Researcher: The target is a chorismate mutase domain-containing protein from Lactobacillales, possibly one domain of a longer chain. The binder is a minibinder, a small helical protein.
Target sequence: MDQKNPLALPRQKIDAIDTQIIALLEERMTAVSDVVRIKKEEQIAILDSGREASLLENVRKRVVNEKYADTIVATFEDIMRQSRHYQNQQLED
Starting binder sequence: SEVTRRLNAAYRELRRALGARRARRLHDGLADYMDERGVDWRDEEARRRAALEYAEEVRPQLTEEQFRLFRRTMLLNAAGEGAQ

Predicted structure:
Amino acid sequence: MDQKNPLALPRQKIDAIDTQIIALLEERMTAVSDVVRIKKEEQIAILDSGREASLLENVRKRVVNEKYADTIVATFEDIMRQSRHYQNQQLED
Amino acid sequence: SEVTRRLNAAYRELRRALGARRARRLHDGLADYMDERGVDWRDEEARRRAALEYAEEVRPQLTEEQFRLFRRTMLLNAAGEGAQ
Repeated sequence: MDQKNPLALPRQKIDAIDTQIIALLEERMTAVSDVVRIKKEEQIAILDSGREASLLENVRKRVVNEKYADTIVATFEDIMRQSRHYQNQQLED
Repeated sequence: SEVTRRLNAAYRELRRALGARRARRLHDGLADYMDERGVDWRDEEARRRAALEYAEEVRPQLTEEQFRLFRRTMLLNAAGEGAQ
């Protein structure tokens, strides 16, 4: 194998993994769209920060490699924040 | 959970008192308030303190009756699942 750039193989692996992450995030947003419909119908608040704290604790418990735990939890914090922003946008119209 | 059920009931009262759009904007603003101050969302005491501080910042926009309802709703929002 002719390796002129030592980052080429790690980057290819990351690119392939990112394709899977994008597909899963789309699937997650499809479920969020169902959640938005229900919250509108039932007049339920978008924000429940106590529940989000419990979900983040669950995320941390499921991380196997502890050296990645803080990063993965922070990533899920951002996923949940963007989900709330999307939900708010859908309810404003 | 019981906290979630109480939150949903309080939020519906807040919607009746303020209107749906205003209730949503003010209620959901707690999330941005906590993020701007670097509140650790897993820390229940920090969330509770932030909820009370945020309610006081919103207070000038509300009547006293609306403020009491809003403050209660903020505290329910900050409560953990199995909270008091």
How does this starting design sit on the target?

Modeller: In the model, its helices cover a target loop, Gln43 to Asp48, and the helix that begins at Ser49. Binder Leu30, Ala31 and His27 pack on target Leu47, while Leu7 lies against Asp48 and Tyr11 against Ile44 and Ala45. Binder Asn77 hydrogen-bonds around Leu47, Ser49 and Gly50 through both side chain and backbone. At the edges, binder Glu81 forms a salt bridge with Arg51, and Asp28 hydrogen-bonds to Asn88. Everything here, poses and verdicts alike, is computed from predicted complexes; nothing is measured in a laboratory.

Researcher: The first round combines L30Q, D32E and A78V, all on binder helices. Which direction does binding move?

Modeller: Downward, by a large margin in the prediction, so the baseline stays as it is. Leu30 packs on target Leu47, Asp32 only grazes His85, and Ala78 lies at the edge of Ser49. With the three substitutions, the model no longer settles on a trustworthy arrangement. A likely contributor is Gln30, which brings a polar group to a greasy contact, but the round can't separate the three.

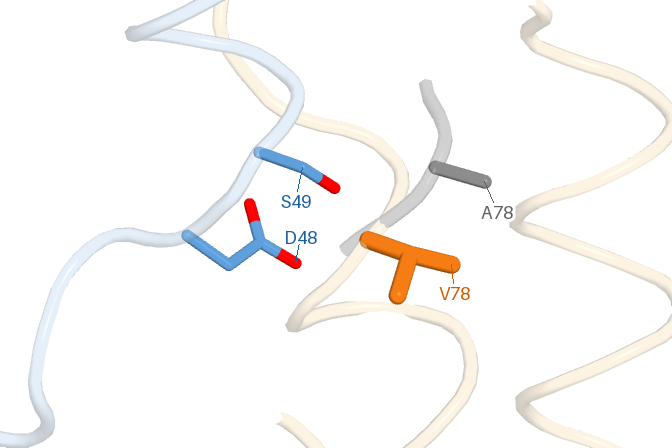
Close-up of A78V, with the old side chain gray, the new one orange, and target residues Asp48 and Ser49 blue. In every panel, a dashed line is a polar contact in that particular model; the discussion ignores those that don't recur across predictions.

Researcher: Next, D35S on helix 2 and R47M on helix 3. If both were made, would binding to the target suffer?

Modeller: Yes, the prediction has it suffering badly, and neither is kept. Asp35 lies near target Arg81 and Arg84, and Arg47 packs on Ser49. The altered pair has no reliable docked pose. Ser35 gives up a negative charge close to two positive ones, which plausibly hurts; the share due to Met47 is unknown.

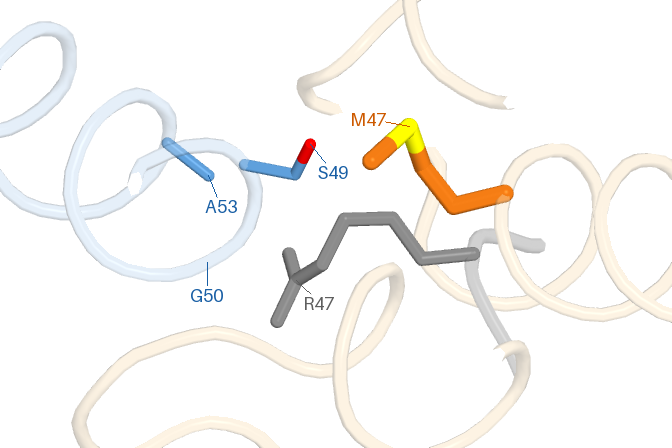
Close-up of R47M beside target residues Ser49, Gly50 and Ala53.

Researcher: Now two helix 2 substitutions, R24H and L30F. Summarise the binding consequence for the target.

Modeller: Enhanced binding, predicted as a plain improvement. Both substitutions join the baseline. Arg24 packs on target Leu91; His24 keeps that contact and adds a hydrogen bond to Asn88. Phe30 stays packed on Leu47, as Leu30 was. My inference is that the new hydrogen bond helps, with a larger greasy ring at 30 perhaps adding to it, though the two arrive together.

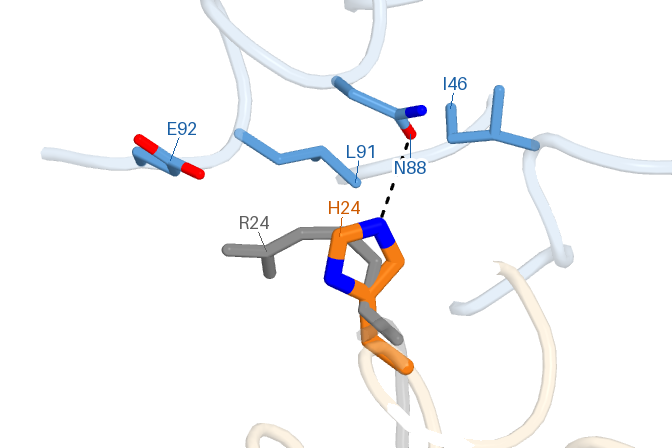
Close-up of R24H with target residues Ile46, Asn88, Leu91 and Glu92.

Researcher: From that new baseline, take L7F, D32T and R47A. Which direction does binding move?

Modeller: Downward, and steeply, according to the model; the baseline is unchanged. Leu7 packs on target Asp48, Arg47 packs on Ser49, and Asp32 has no steady partner. The variant's pose can't be trusted, so its new contacts are unknown. One possible reason is that Ala47 is too short to replace arginine's packing, but the contacts can't assign the loss.

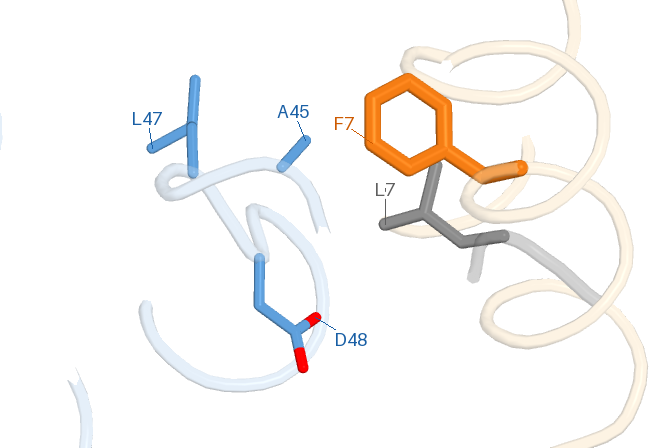
Close-up of L7F against target residues Ala45, Leu47 and Asp48.

Researcher: If A31V and N77Q were made, on helices 2 and 4, would binding to the target suffer?

Modeller: Yes, by a wide margin in the prediction, and both are dropped. Ala31 packs on target Leu47. Asn77 uses its side chain to hydrogen-bond to Ser49 and to the backbone of Leu47 and Ser49, while its own backbone bonds there too. The substituted design finds no dependable pose. Glutamine carries the same amide as asparagine on a longer side chain, so it may not fit that network. Valine's extra bulk at 31 is an equally open suspect.

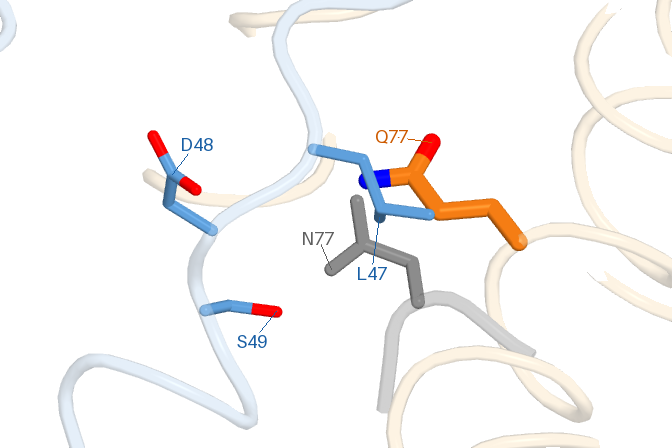
Close-up of N77Q at target residues Leu47, Asp48 and Ser49.

Researcher: Then R47H, A79M and E81K, running from helix 3 to the loop at the binder's end. Summarise the binding consequence.

Modeller: Much reduced binding is expected, and the baseline carries on without them. Glu81 has a salt bridge with target Arg51, despite lying near the like-charged Asp48. Arg47 packs on Ser49, and Ala79 just reaches Gly50. Confidence in the docked arrangement disappears. The clearest suspect is Lys81, which would put a positive charge beside Arg51, although His47 and Met79 change in the same step.

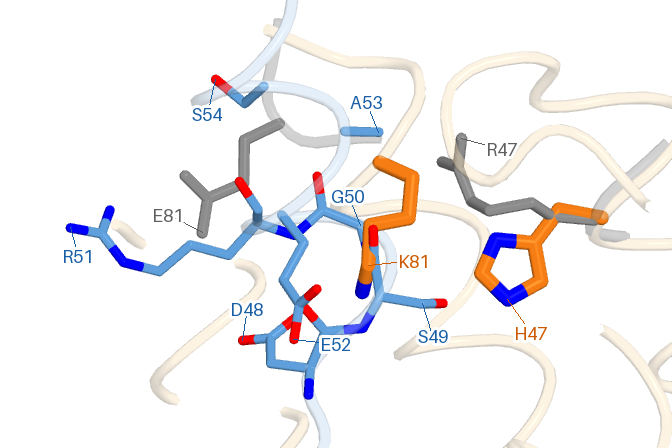
E81K and R47H laid onto the earlier design's pose, near target residues Asp48, Ser49, Gly50, Arg51, Glu52, Ala53 and Ser54.

Researcher: Which direction does binding move with A31G and R47T?

Modeller: Downward again, with a large predicted loss, so neither is adopted. Ala31 packs on target Leu47 and Arg47 on Ser49, and the model can't place the altered binder with any assurance. Both new side chains are smaller, which suggests lost packing, but how much each one matters stays unresolved.

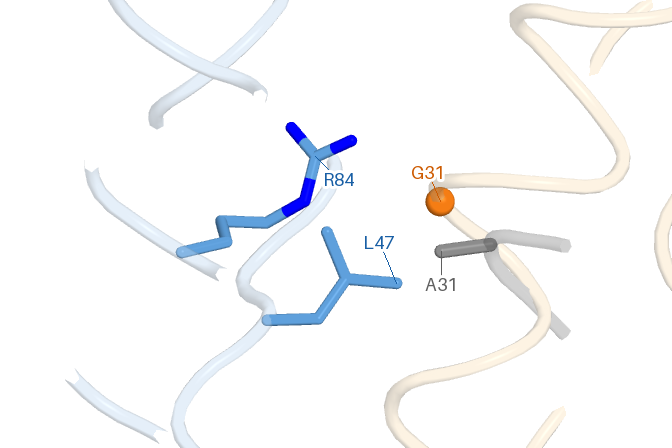
Close-up of A31G by target residues Leu47 and Arg84.

Researcher: If H24R, A31Y and N77F were made, would binding suffer? The first restores the original arginine.

Modeller: Yes, severely, in the model's view, and the baseline keeps His24, Ala31 and Asn77. His24 hydrogen-bonds to target Asn88, Ala31 packs on Leu47, and Asn77 holds its network around Ser49. No credible pose comes out of the trio. Phenylalanine can't make the side-chain hydrogen bonds of asparagine, which is a reasonable partial explanation; the large Tyr31 may matter as well.

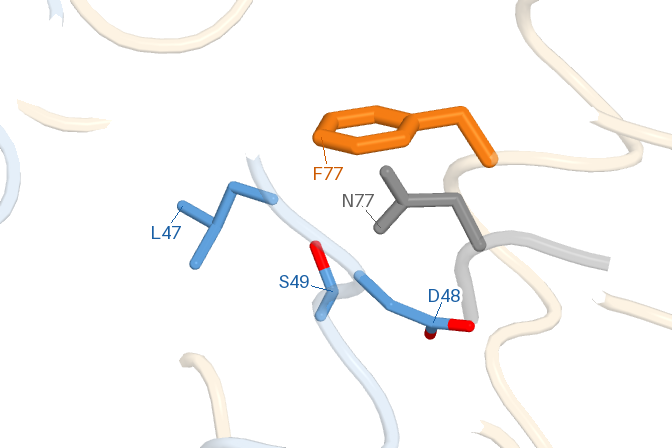
Close-up of N77F near target residues Leu47, Asp48 and Ser49.

Researcher: Consider L7F again, now with F30H and D32A. Summarise the binding consequence for the target.

Modeller: Strongly reduced binding, as predicted, and nothing is carried forward. Leu7 lies on target Asp48 and Phe30 on Leu47, while Asp32 has no lasting contact. The complex again lacks a pose worth reading. His30 is more polar than phenylalanine, a poorer match for a leucine, so it may contribute. The effect of Phe7 can't be singled out.

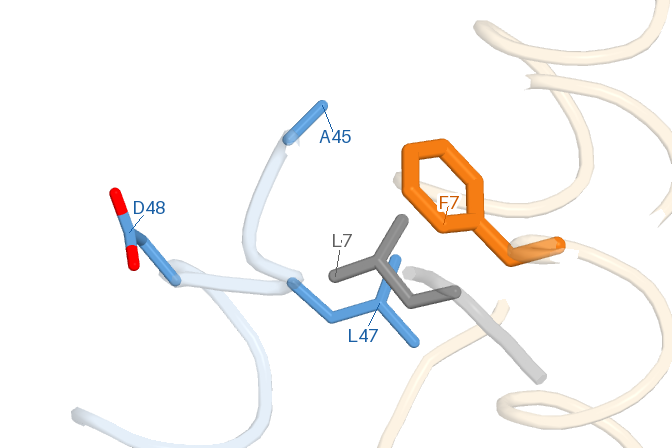
Close-up of L7F with target residues Ala45, Leu47 and Asp48.

Researcher: Next are R15K, D28E and N77G, on three different helices. Which direction does binding move?

Modeller: Downward, far below the baseline by prediction, which therefore stands. Arg15 packs on target Gln43, Asp28 hydrogen-bonds to Asn88, and Asn77 anchors at Leu47 and Ser49. The model offers no firm placement for the variant. Gly77 has no side chain to hydrogen-bond with, a likely cost. Lys15 and Glu28 keep their charges, yet either could still contribute.

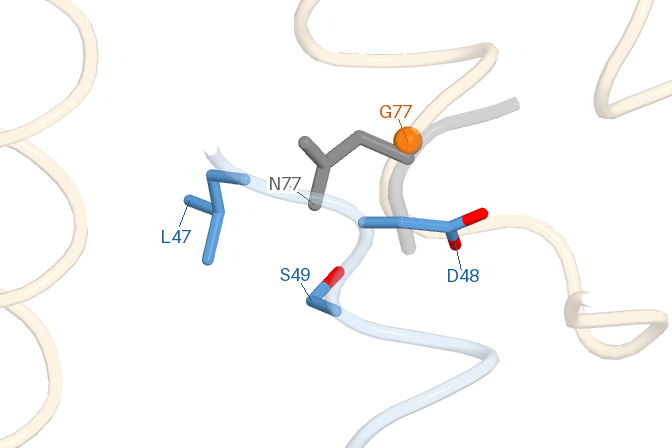
Close-up of N77G at target residues Leu47, Asp48 and Ser49.

Researcher: If L7K, H27V and W41N were made, would binding suffer? Trp41 sits in a loop and touches Leu47, Ser49, Glu52 and Arg84 of the target.

Modeller: No, binding is predicted to improve, and by a large step. All three enter the baseline. Lys7 still packs on target Asp48 and now forms a salt bridge with it. Asn41 trades the tryptophan's broad packing for a side-chain hydrogen bond to the backbone of Ser49 and packing on Ala53. Val27 touches Leu47 only lightly. Elsewhere, binder Arg12 gains a salt bridge with Glu42, His24 packs on Ile46, and Phe30 reaches Ser49. Opposite charges meeting at Asp48 is the simplest inferred benefit, but the three substitutions aren't tested apart.

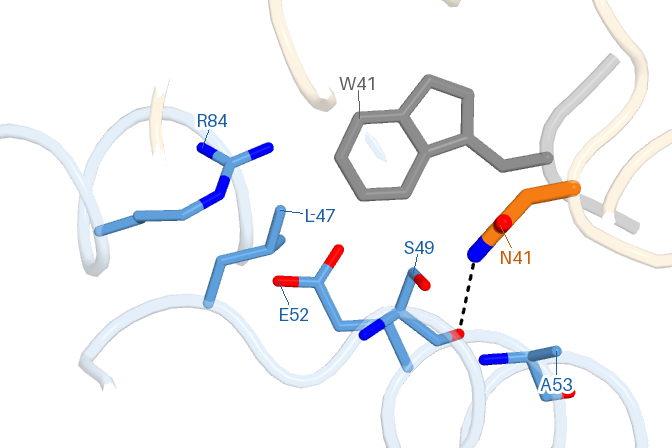
Close-up of W41N among target residues Leu47, Ser49, Glu52, Ala53 and Arg84.

Researcher: On this baseline, summarise the binding consequence of D35E with R42V.

Modeller: Essentially unaltered binding, as modelled, so the baseline stays put. Glu35 keeps the salt bridge that Asp35 makes with target Arg81. Arg42 packs on Leu56 and Val73 but lies close to the like-charged Arg60. Val42 removes that clash of charge and packs on Leu56 and Glu57, losing Val73. The relief and the lost contact may roughly cancel.

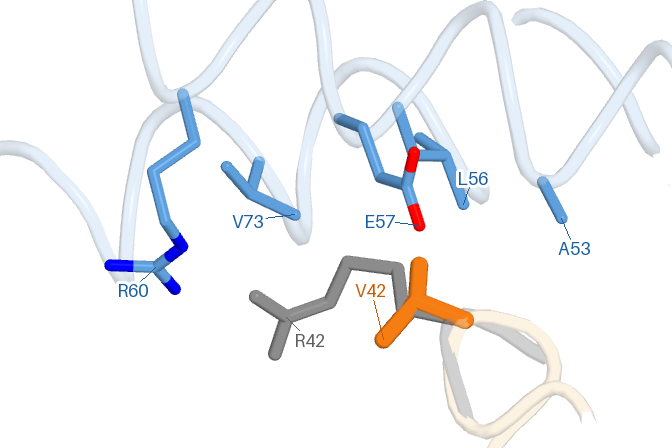
Close-up of R42V around target residues Ala53, Leu56, Glu57, Arg60 and Val73.

Researcher: Which direction does binding move with D28R and N77F?

Modeller: Downward, by a large predicted margin, and both are left out. This time the pose can be read. Arg28 gains a salt bridge with target Glu92 and packs on Asn88, and His24 also reaches Glu92. Phe77 packs on Ala45 and Leu47 and keeps a backbone hydrogen bond to Ser49, but the asparagine's side-chain hydrogen bonds are gone. So are Arg12's salt bridge with Glu42 and Phe30's packing on Ser49. The new charge pair apparently doesn't make up for these losses.

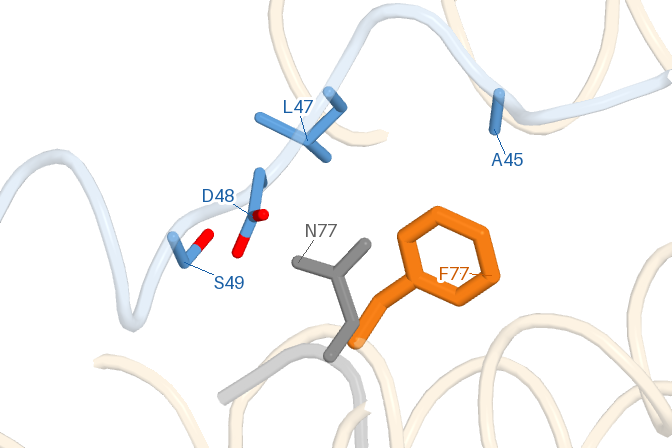
Close-up of N77F with target residues Ala45, Leu47, Asp48 and Ser49.

Researcher: If Y11I, R12Y and E81S were made, would binding to the target suffer?

Modeller: Yes, heavily, the prediction says, and the baseline holds. Tyr11 packs on target Gln43, Ile44 and Ala45. Arg12 pairs with Glu42 and also hydrogen-bonds to its backbone, while Glu81 pairs with Arg51. The variant yields no pose to rely on. Tyr12 and Ser81 each remove a charge that has an opposite partner, a sensible reason for the drop, with Ile11 a further unknown.

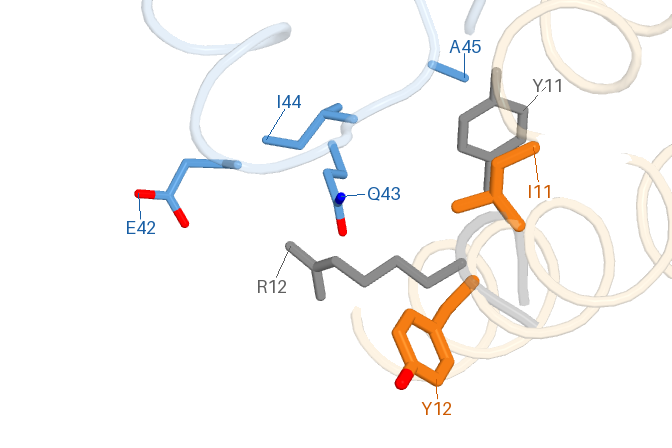
Close-up of Y11I and R12Y against target residues Glu42, Gln43, Ile44 and Ala45.

Researcher: Summarise the binding consequence of R15H with A78M.

Modeller: Far weaker binding is predicted, so neither is retained. His15 still packs on target Gln43, and Met78 packs on Ser49, where Ala78 hardly reaches. Yet Phe30 loses its packing on Ser49, and Asn41 loses both its hydrogen bond to the Ser49 backbone and its contact with Ala53, moving to Leu56 instead. The bulkier Met78 may disturb its surroundings, but that is only an inference, and the contacts don't fully account for so large a fall.

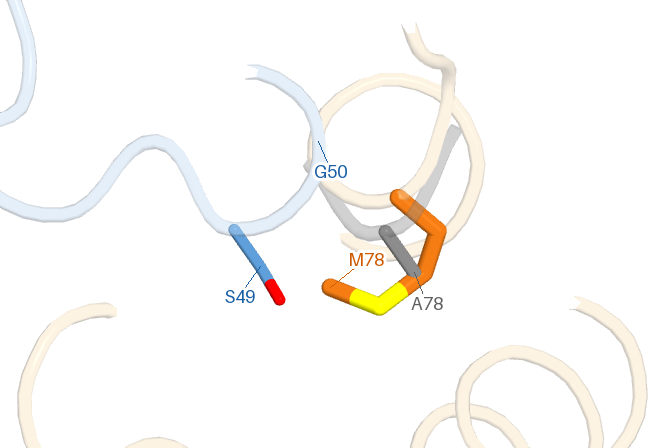
Close-up of A78M beside target residues Ser49 and Gly50.

Researcher: Return to D35E, now joined by R42I and A79V. Which direction does binding move?

Modeller: Upward, a plain predicted gain, and all three become part of the baseline. Glu35 again holds target Arg81. Ile42 packs on Leu56 and Glu57 and removes the arginine's like charge near Arg60. Val79 only brushes Gly50 and Arg51, while the backbone of binder Glu81 gains a hydrogen bond to Ser54. Isoleucine is slightly larger than valine and may fill the spot better, but A79V is also new, so the gain can't be pinned on position 42.

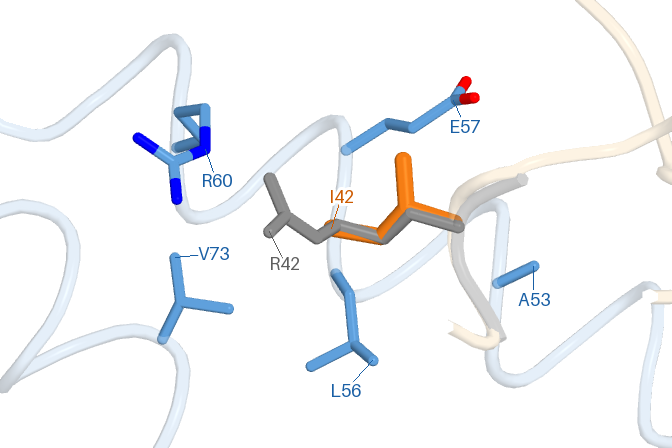
Close-up of R42I by target residues Ala53, Leu56, Glu57, Arg60 and Val73.

Researcher: If Y11S, N41K and R47Y were made on top of that, would binding suffer?

Modeller: Yes, a large loss is predicted, and the baseline remains. Tyr11 packs on target Gln43, Ile44 and Ala45, Arg47 packs on Ser49 and Ala53, and Asn41 now makes only light contacts. The altered binder has no convincing docked position. Ser11 is far smaller than tyrosine and probably gives up much of that packing; the other two can't be excluded.

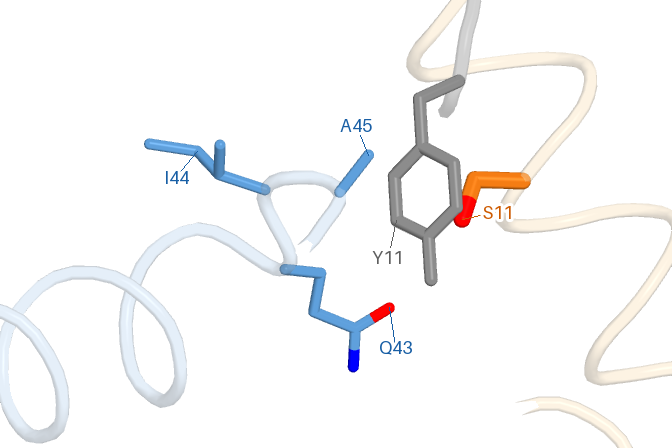
Close-up of Y11S at target residues Gln43, Ile44 and Ala45.

Researcher: Which design stands as the overall best, then?

Modeller: The baseline carrying L7K, R24H, H27V, L30F, D35E, W41N, R42I and A79V. It is predicted to bind far better than the starting design, with a confident modelled interface.
Final binder sequence: SEVTRRKNAAYRELRRALGARRAHRLVDGFADYMEERGVDNIDEEARRRAALEYAEEVRPQLTEEQFRLFRRTMLLNAVGEGAQ

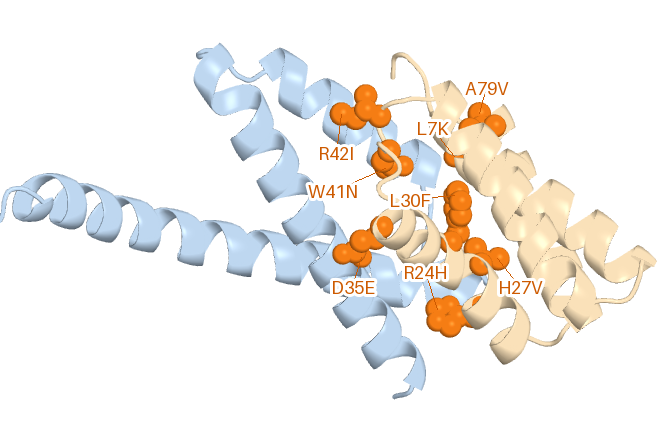
The whole final complex, target pale blue and binder pale orange, with the side chains that differ from the start as orange spheres.

Researcher: What does this target want from a binder?

Modeller: The predictions favor a binder that grips the Gln43 to Asp48 loop and the start of the helix after it. Asparagine at binder position 77 looks central, since it hydrogen-bonds around Leu47 and Ser49; glutamine, glycine and phenylalanine there appear only in losing rounds. Against target Leu47, they favor a greasy side chain at 30, with phenylalanine in the best design, and a small alanine at 31. Tyrosine at 11 suits the Ile44 and Ala45 stretch.

Charge should match its partner: lysine at 7 for Asp48, arginine at 12 for Glu42, an acid at 35 for Arg81, and glutamate at 81 for Arg51. Histidine at 24 and aspartate at 28 both serve Asn88. At 42, an uncharged, greasy side chain avoids Arg60, with isoleucine in the better combination. Arginine at 47 and at 15 is best left alone, though the contacts only partly say why.

What to avoid is polar groups against Leu47, lost or reversed charges at the salt bridges, and added bulk at 31 or 78. Position 32 is a caution: every change there sits in a losing round, yet it has almost no contact to explain it. Since substitutions always come in groups, these are leads to test one at a time, not settled rules.